# A nanobody against a DUF2914 domain

A tryptophan, set in a strand beside an arginine and near a second tryptophan, is the landmark of this site. The target is a DUF2914 domain-containing protein from a candidate division KSB1 bacterium, and the binder is a nanobody. Every structure and binding effect described here is inferred by computation, not observed.

Target sequence: MKQLSVLALLGLALLTHSPAAAQEADSIRINRLVICTAVVDREPSGEATEFDATTPMLYCFTELDGAEGEVTHAWFQGDSLRSEVKLNKGRTGRWRTWSSKTMATEATGAWKVEVRDAAGHVLKSVHFTFGKTE

Starting nanobody: EVQLVESGGGLVQPGGSLRLSCAASGSISGIKVTAWYRQAPGKGRELVAGITNDGRIFYADSVKGRFTISRDNAKNTLYLQMNSLRPEDTAVYYCAFILQSGDDDGPRDYWGQGTLVTVSS

Here is the predicted structure of the unmutated complex.
Amino acid sequence: MKQLSVLALLGLALLTHSPAAAQEADSIRINRLVICTAVVDREPSGEATEFDATTPMLYCFTELDGAEGEVTHAWFQGDSLRSEVKLNKGRTGRWRTWSSKTMATEATGAWKVEVRDAAGHVLKSVHFTFGKTE
Amino acid sequence: EVQLVESGGGLVQPGGSLRLSCAASGSISGIKVTAWYRQAPGKGRELVAGITNDGRIFYADSVKGRFTISRDNAKNTLYLQMNSLRPEDTAVYYCAFILQSGDDDGPRDYWGQGTLVTVSS
């Protein structure tokens, strides 16, 4: 073993115990990402990828894992950003959080929600259709 | 803690009217939609009428023209005037105050405990 193992070994051992796990615990991962019509008892209800234009409101539900931190749900109609909702992941480990969006009757077409980290990187996205597409 | 209390349900003959009220206790910020839902026996909970925070009103097709939703923002109270009631309107009616977001620790959408409306001859 190398000569730096003396007293720095205690500090280095702490680093070697934690470095990969700490880095992995510092990242946010997405276990579930769905669009739904309600969130009941912290679980999505009415999950779908296509929704009737008479639906006045939709939810984007995320189950996160990993570190605490901020995430954002960015709601797009086509390529146009319509809403950003900042959310807080309040503890390490599994965390459920969701945003809601009121849907105008005319807002038909293809939609997506991007889930972004605090630095603005897209972690995952989900697509859905609002209103009838023949 | 915020609490929603519905009132105004009851037994009424077909063609009759009822007015439901939903009073919110406490200060509620961040509400995006205030709405009435209903649940008939053996069915899922369905939206009946709603008001967005910018004032847009929505009605389910089955109640349009017969029901009128309104709210009194100063009192944090939501109303549903139900006219020309039919047996198929029989259900437990719930008010809901829907937030922009929620999470495991809260806040979450607020729901009342429900008020029963029975339309029967």

Residues are numbered sequentially along each chain, not by an antibody scheme. Substitutions are always in the binder, and each design is made from, and compared with, the working design, meaning the best so far.

## CDR1 and the strand-facing part of CDR3

Would Lys32→Val in CDR1 make the binder better?

Prediction: Probably not; it looks unchanged. The lysine only grazes target Thr102, and valine finds no steady partner. Contacts gained by the framework may offset those lost in CDR2 and CDR3. The starting nanobody remains the working design.

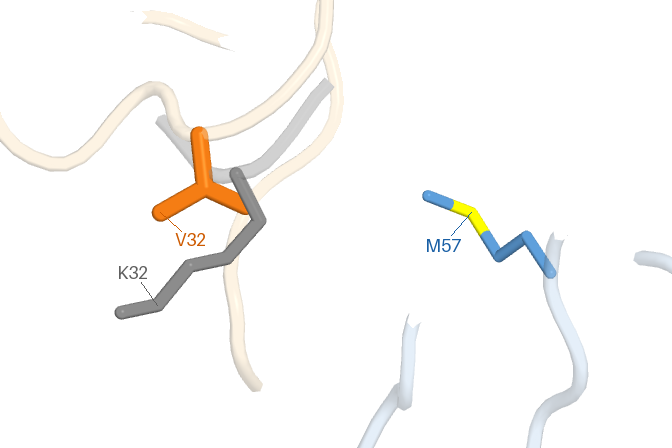
Lys32→Val near target Met57, with the old side chain gray, the new one orange and target residues blue. Each close-up shows one of several predicted models, with close polar atoms joined by dashes; the text follows the consensus of the predictions, so the two can differ.

Do Ser101→Glu and Gly102→Glu in CDR3 weaken binding?

Prediction: Yes, they do. Binder Ser101 has only glancing contacts, but Gly102 hydrogen-bonds through its backbone to target Thr97 and Trp98. The glutamates yield no reliable pose, perhaps because this close approach tolerates neither bulk nor charge.

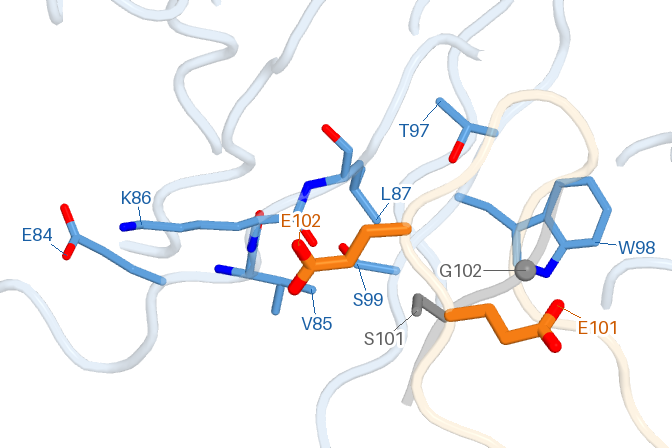
Ser101→Glu and Gly102→Glu laid onto the earlier pose, near target Val85, Leu87, Thr97 and Trp98.

Would Ser101→Phe with Gly102→Phe leave the nanobody binding any differently?

Prediction: Yes, far more weakly. Again no dependable pose replaces the glycine's backbone pairing. Since uncharged rings also fare badly, size or backbone geometry seems a likelier cause than charge alone.

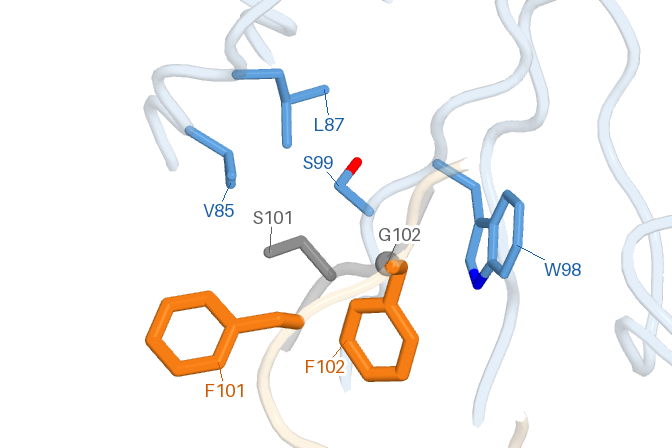
Ser101→Phe and Gly102→Phe beside target Val85, Leu87, Trp98 and Ser99.

## The acidic stretch of CDR3 and its surroundings

Would Leu99→Thr, Asp104→Glu and Asp109→Asn in CDR3 improve the binder?

Prediction: Probably not; it looks worse. Each new residue keeps its predecessor's contacts, including the salt bridge from position 104 to target Arg96. However, binder Asp105 loses its bridge to target Arg91, and binder Arg108 leaves target Arg42. The longer glutamate may disturb the loop, but it is not tested alone.

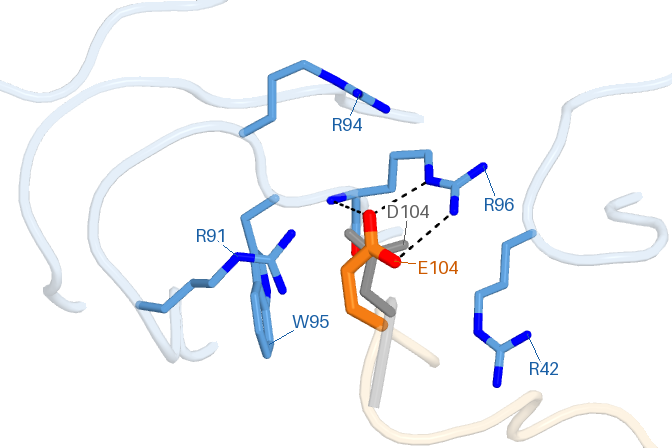
Asp104→Glu among target Arg42, Arg91, Trp95 and Arg96.

Do Leu99→Pro, Gln100→Ala and Asp103→Ser in CDR3 weaken binding?

Prediction: No, they strengthen it. Proline gives up a backbone hydrogen bond to target Ser100, while alanine keeps the backbone pairing with that serine but loses contact with target Val85. The new Ser103 still rests against target Trp95 and Thr97 and adds a backbone hydrogen bond to target Arg42. Proline may also stiffen the loop, though the credit cannot be divided. This becomes the working design.

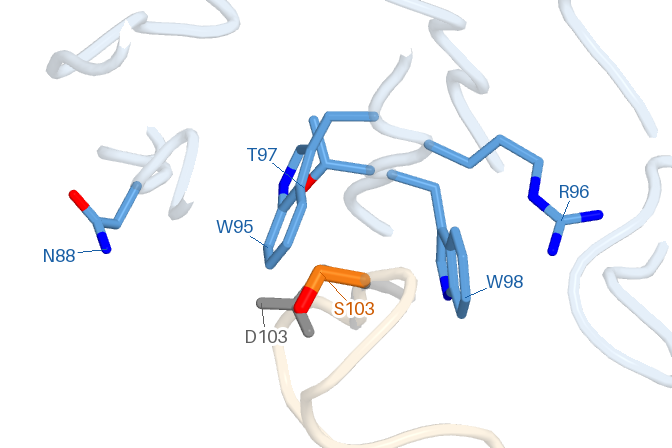
Asp103→Ser beside target Trp95, Arg96 and Thr97.

Would Gly30→Ser in CDR1 change how the nanobody binds?

Prediction: No, essentially not. Neither residue makes lasting contact with the target, so the added hydroxyl has no evident partner. Glycine stays.

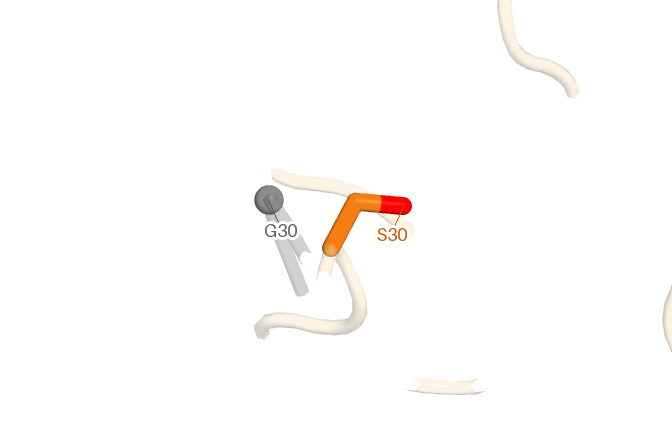
Gly30→Ser, with no target residue close enough to draw.

Would Ile98→Phe, Asp104→Tyr and Asp109→Glu in CDR3 make the binder better?

Prediction: Probably not; it looks far worse. In the working design, Ile98 touches target Met57, Asp104 forms salt bridges to target Arg91 and Arg96, and Asp109 hydrogen-bonds to target Tyr59. The new design has no reliable pose. Tyrosine cannot supply the charge those arginines pair with, which is one plausible cause.

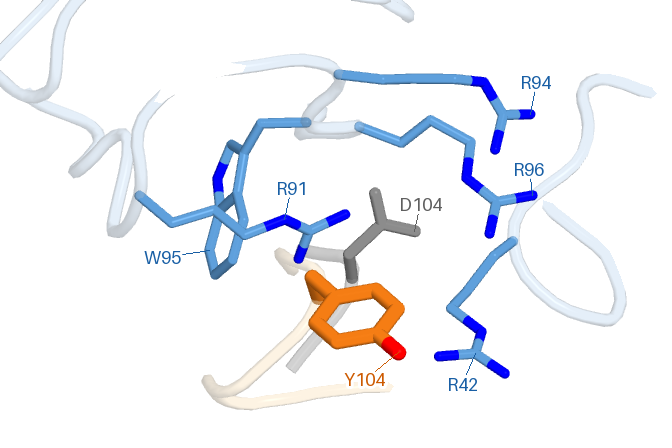
Asp104→Tyr among target Arg42, Arg91, Trp95 and Arg96.

Do Ser103→His and Asp105→Gln in CDR3 weaken binding?

Prediction: Yes, they do. Both still lie against target Trp95, but histidine loses the backbone hydrogen bond to target Arg42, and neutral glutamine cannot keep the salt bridge to target Arg91. Packing alone apparently does not make up for these polar contacts.

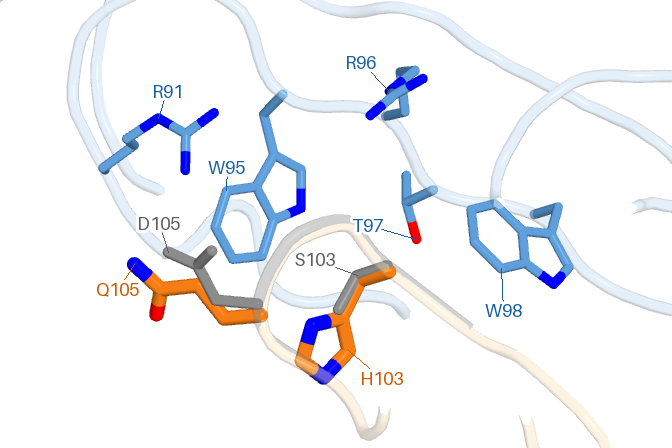
Ser103→His and Asp105→Gln near target Arg91, Trp95 and Thr97.

## Around the target's Asp41 and Met57

Would Ile98→Phe alone leave the nanobody binding any differently?

Prediction: Yes, far more strongly. Isoleucine's contact with target Met57 gives way to light brushes against target Val39, Val40 and Tyr59, and the pose shifts. Binder Lys32 now reaches target Met57 and Ser100, and binder Arg108 forms a salt bridge with target Asp41. Binder Leu47 leaves target Pro56, and binder Asp109 loses its hydrogen bond to target Tyr59.

The ring seems to help by reseating the nanobody more than by its own packing. The earlier setback therefore points to Asp104→Tyr, Asp109→Glu or the combination. Phe98 joins the working design.

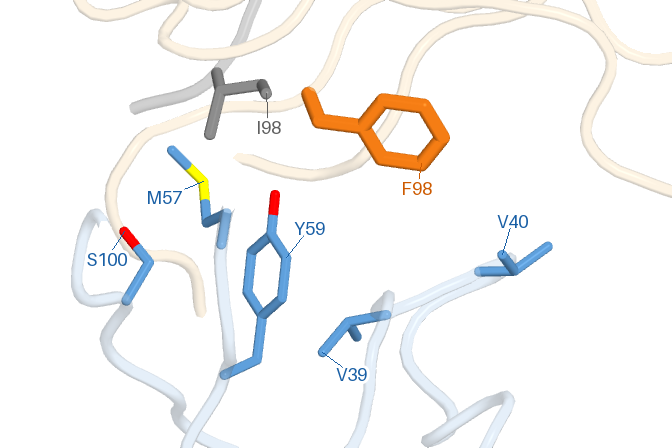
Ile98→Phe among target Val39, Val40, Met57 and Tyr59.

Would Arg108→Asp in CDR3 make the binder better?

Prediction: Probably not; it looks far worse. The arginine pairs with target Asp41 but sits close to the like charge of target Arg42. Aspartate pairs with Arg42 instead, yet the Asp41 bridge goes, along with the bridge from binder Asp105 to target Arg91 and hydrogen bonds from binder Lys32 and Arg56. Relieving one repulsion appears to unsettle a wider network.

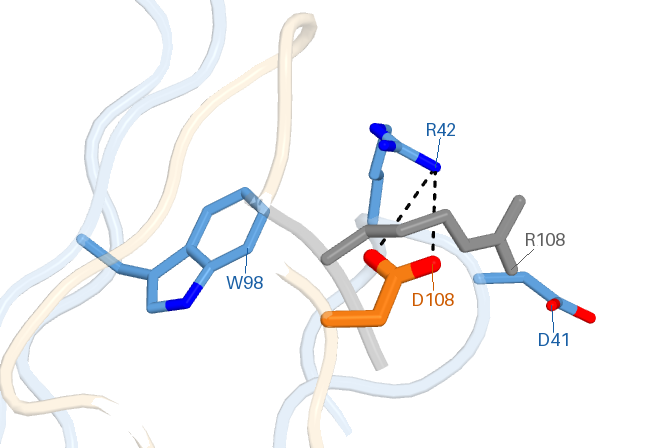
Arg108→Asp beside target Asp41, Arg42 and Trp98.

Do Lys32→Val in CDR1 and Ile57→Lys in CDR2 weaken binding?

Prediction: No, they strengthen it. Valine loses the lysine's hydrogen bond to target Ser100 but keeps contact with Met57, a suitable partner for a nonpolar side chain. Binder position 57 has no steady contact before or after. Elsewhere, binder Thr52 settles against target Pro56, and binder Phe98 against target Val40. Lys32→Val made no difference in the starting pose, so the gain may depend on the new pose, on Lys57 or on both. The pair enters the working design.

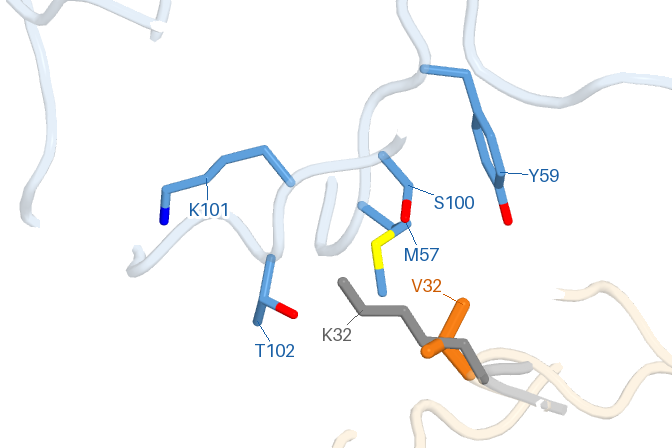
Lys32→Val near target Met57, Tyr59, Ser100 and Thr102.

Would Asn53→Ile in CDR2 alter binding?

Prediction: No, it looks essentially the same. Asparagine just skims target Thr102, and isoleucine makes no lasting contact, so its nonpolar surface probably goes unused. Asparagine stays.

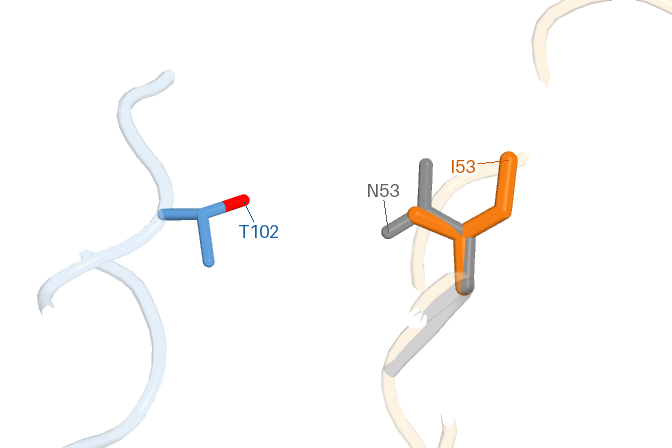
Asn53→Ile near target Thr102.

Would Val32→Asp, Phe58→Asn and Ala100→Gln, one in each CDR, make the binder better?

Prediction: Probably not; it looks worse. The three positions keep their contacts with target Met57, Pro56 and Ser100, respectively, while binder Asp109 loses a hydrogen bond to the backbone of target Arg42. Polar groups may suit methionine and proline less well than the nonpolar ones they replace, but no substitution is isolated.

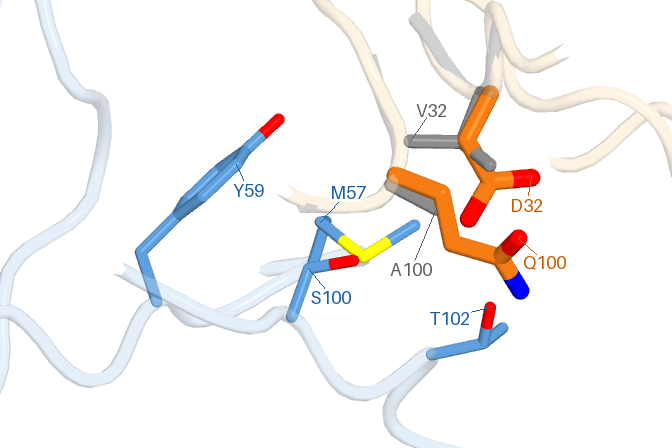
Val32→Asp and Ala100→Gln near target Met57, Tyr59, Ser100 and Thr102.

## The target's Trp95–Trp98 strand and the flanking contacts

Does Gly102→Tyr in CDR3 weaken binding?

Prediction: Yes, severely. Tyrosine keeps the backbone hydrogen bonds to target Thr97 and Trp98 and adds packing against target Tyr59 and Trp98. But the pose shifts: binder Val32 leaves target Met57, and binder Thr52 and Arg56 leave target Pro56. Making room for the ring seems to cost more than its contacts return.

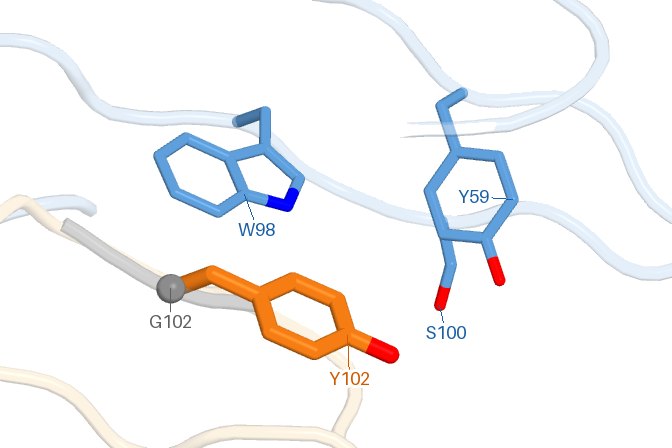
Gly102→Tyr beside target Tyr59, Trp98 and Ser100.

Would Gly102→Val leave the nanobody binding any differently?

Prediction: Yes, far more weakly. No trustworthy pose emerges to preserve the pairing with target Trp98. Even this modest, branched side chain is poorly tolerated, suggesting that the position needs glycine's small size or backbone freedom.

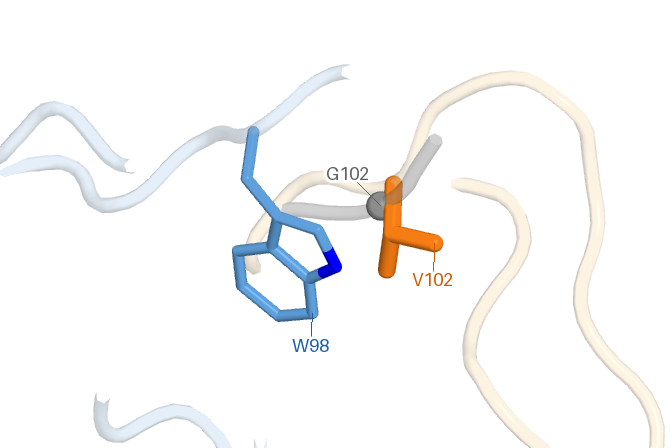
Gly102→Val next to target Trp98.

Would Thr52→Leu in CDR2 and Asp109→Ser in CDR3 make the binder better?

Prediction: Probably not; it looks far worse. Position 52 trades target Pro56 for Met57. The aspartate lies against target Val40 and hydrogen-bonds to the backbone of target Asp41 and Arg42, whereas serine merely brushes target Val39. Binder Phe98 also leaves Val40, and binder Asp105 loses its salt bridge. Serine may be too short to hold this edge, though leucine could share the blame.

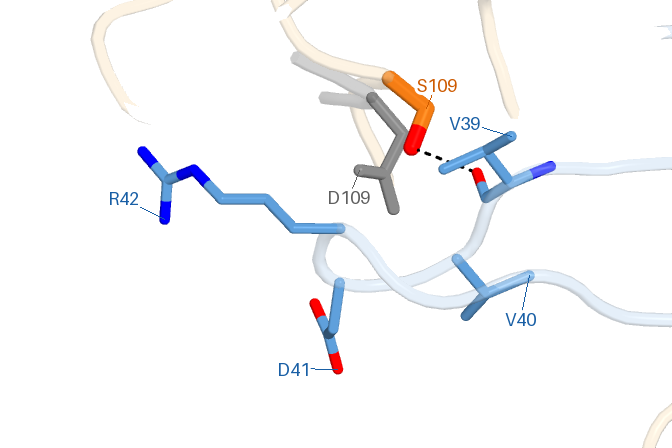
Asp109→Ser near target Val39, Val40, Asp41 and Arg42.

Do Arg56→Tyr in CDR2, with Asp104→Gln and Asp105→Gln in CDR3, weaken binding?

Prediction: Yes, greatly. Tyrosine stays against target Pro56 but loses the hydrogen bond to the backbone of target Met103. The glutamines remain on target Trp95, and Gln104 still hydrogen-bonds to target Arg96, but the salt bridges to Arg91 and Arg96 vanish. Neutral amides look like poor substitutes for acids here, although the tyrosine's share is unknown.

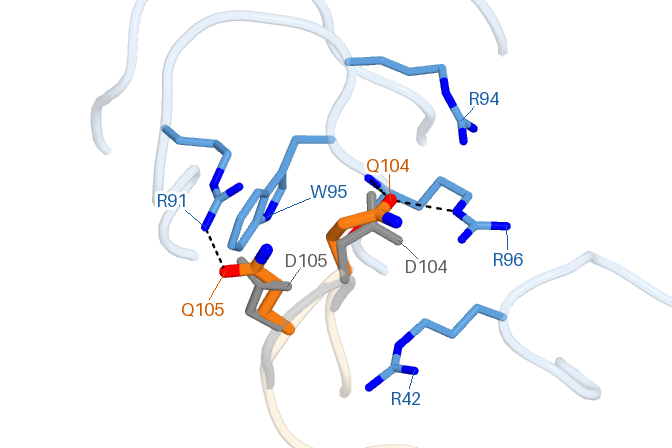
Asp104→Gln and Asp105→Gln among target Arg91, Trp95 and Arg96.

Would restoring two starting residues in CDR3, through Ala100→Gln and Ser103→Asp, change binding?

Prediction: Yes, it becomes weaker. Both positions keep their contacts, the first with target Ser100 and the second with target Arg42, Trp95 and Thr97, so these do not explain the drop. The result does agree with the earlier gain when alanine and serine came in.

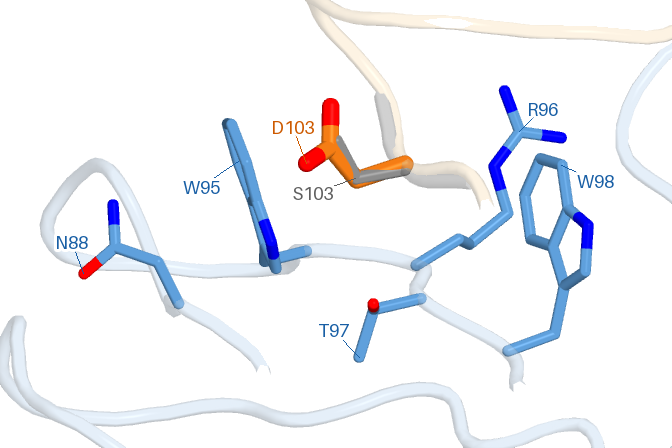
Ser103→Asp beside target Trp95, Arg96 and Thr97.

## What the target wants from a binder

The best design carries Lys32→Val, Ile57→Lys, Ile98→Phe, Leu99→Pro, Gln100→Ala and Asp103→Ser. Its interface is modelled with confidence, and it is predicted to bind far better than the starting nanobody.

Final nanobody: EVQLVESGGGLVQPGGSLRLSCAASGSISGIVVTAWYRQAPGKGRELVAGITNDGRKFYADSVKGRFTISRDNAKNTLYLQMNSLRPEDTAVYYCAFFPASGSDDGPRDYWGQGTLVTVSS

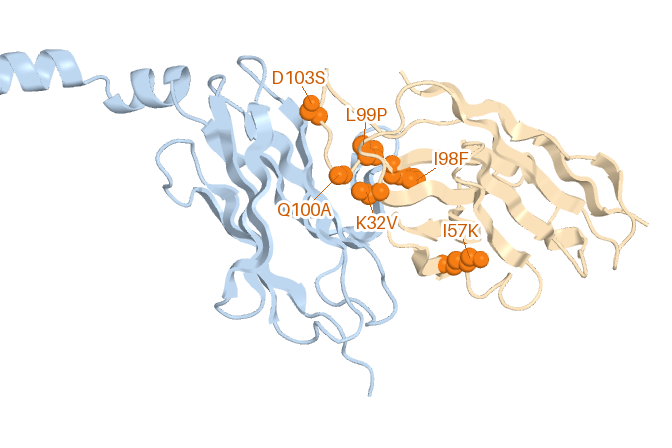
The whole final complex, with the target pale blue, the binder pale orange and side chains that differ from the start as orange spheres.

The predictions favor a CDR3 that pairs its backbone with the target's strand, through binder positions 100, 102 and 104 against target Ser100, Trp98 and Arg96. Glycine is preferred at 102, and small residues at 100 and 103, alongside Pro99. Aspartates at binder 104 and 105 suit target Arg91 and Arg96 while resting on Trp95.

Along the target's Val40–Arg42 edge, the predictions favor phenylalanine at binder 98, arginine at 108 to meet Asp41, and aspartate at 109 to bond with the backbone. On the other flank, binder Val32 and Val33 cover target Met57, while binder Thr52, Arg56 and Phe58 surround target Pro56. The evidence is firmest for Phe98, Gly102 and Arg108, each tested alone; the other preferences rest on combined substitutions or modelled contacts.

The predictions argue against bulk at binder 102, an acid at 108 and neutralizing the acidic pair at 104 and 105. They show little to gain from the substitutions tried at 30 and 53, on or beyond the rim of the interface.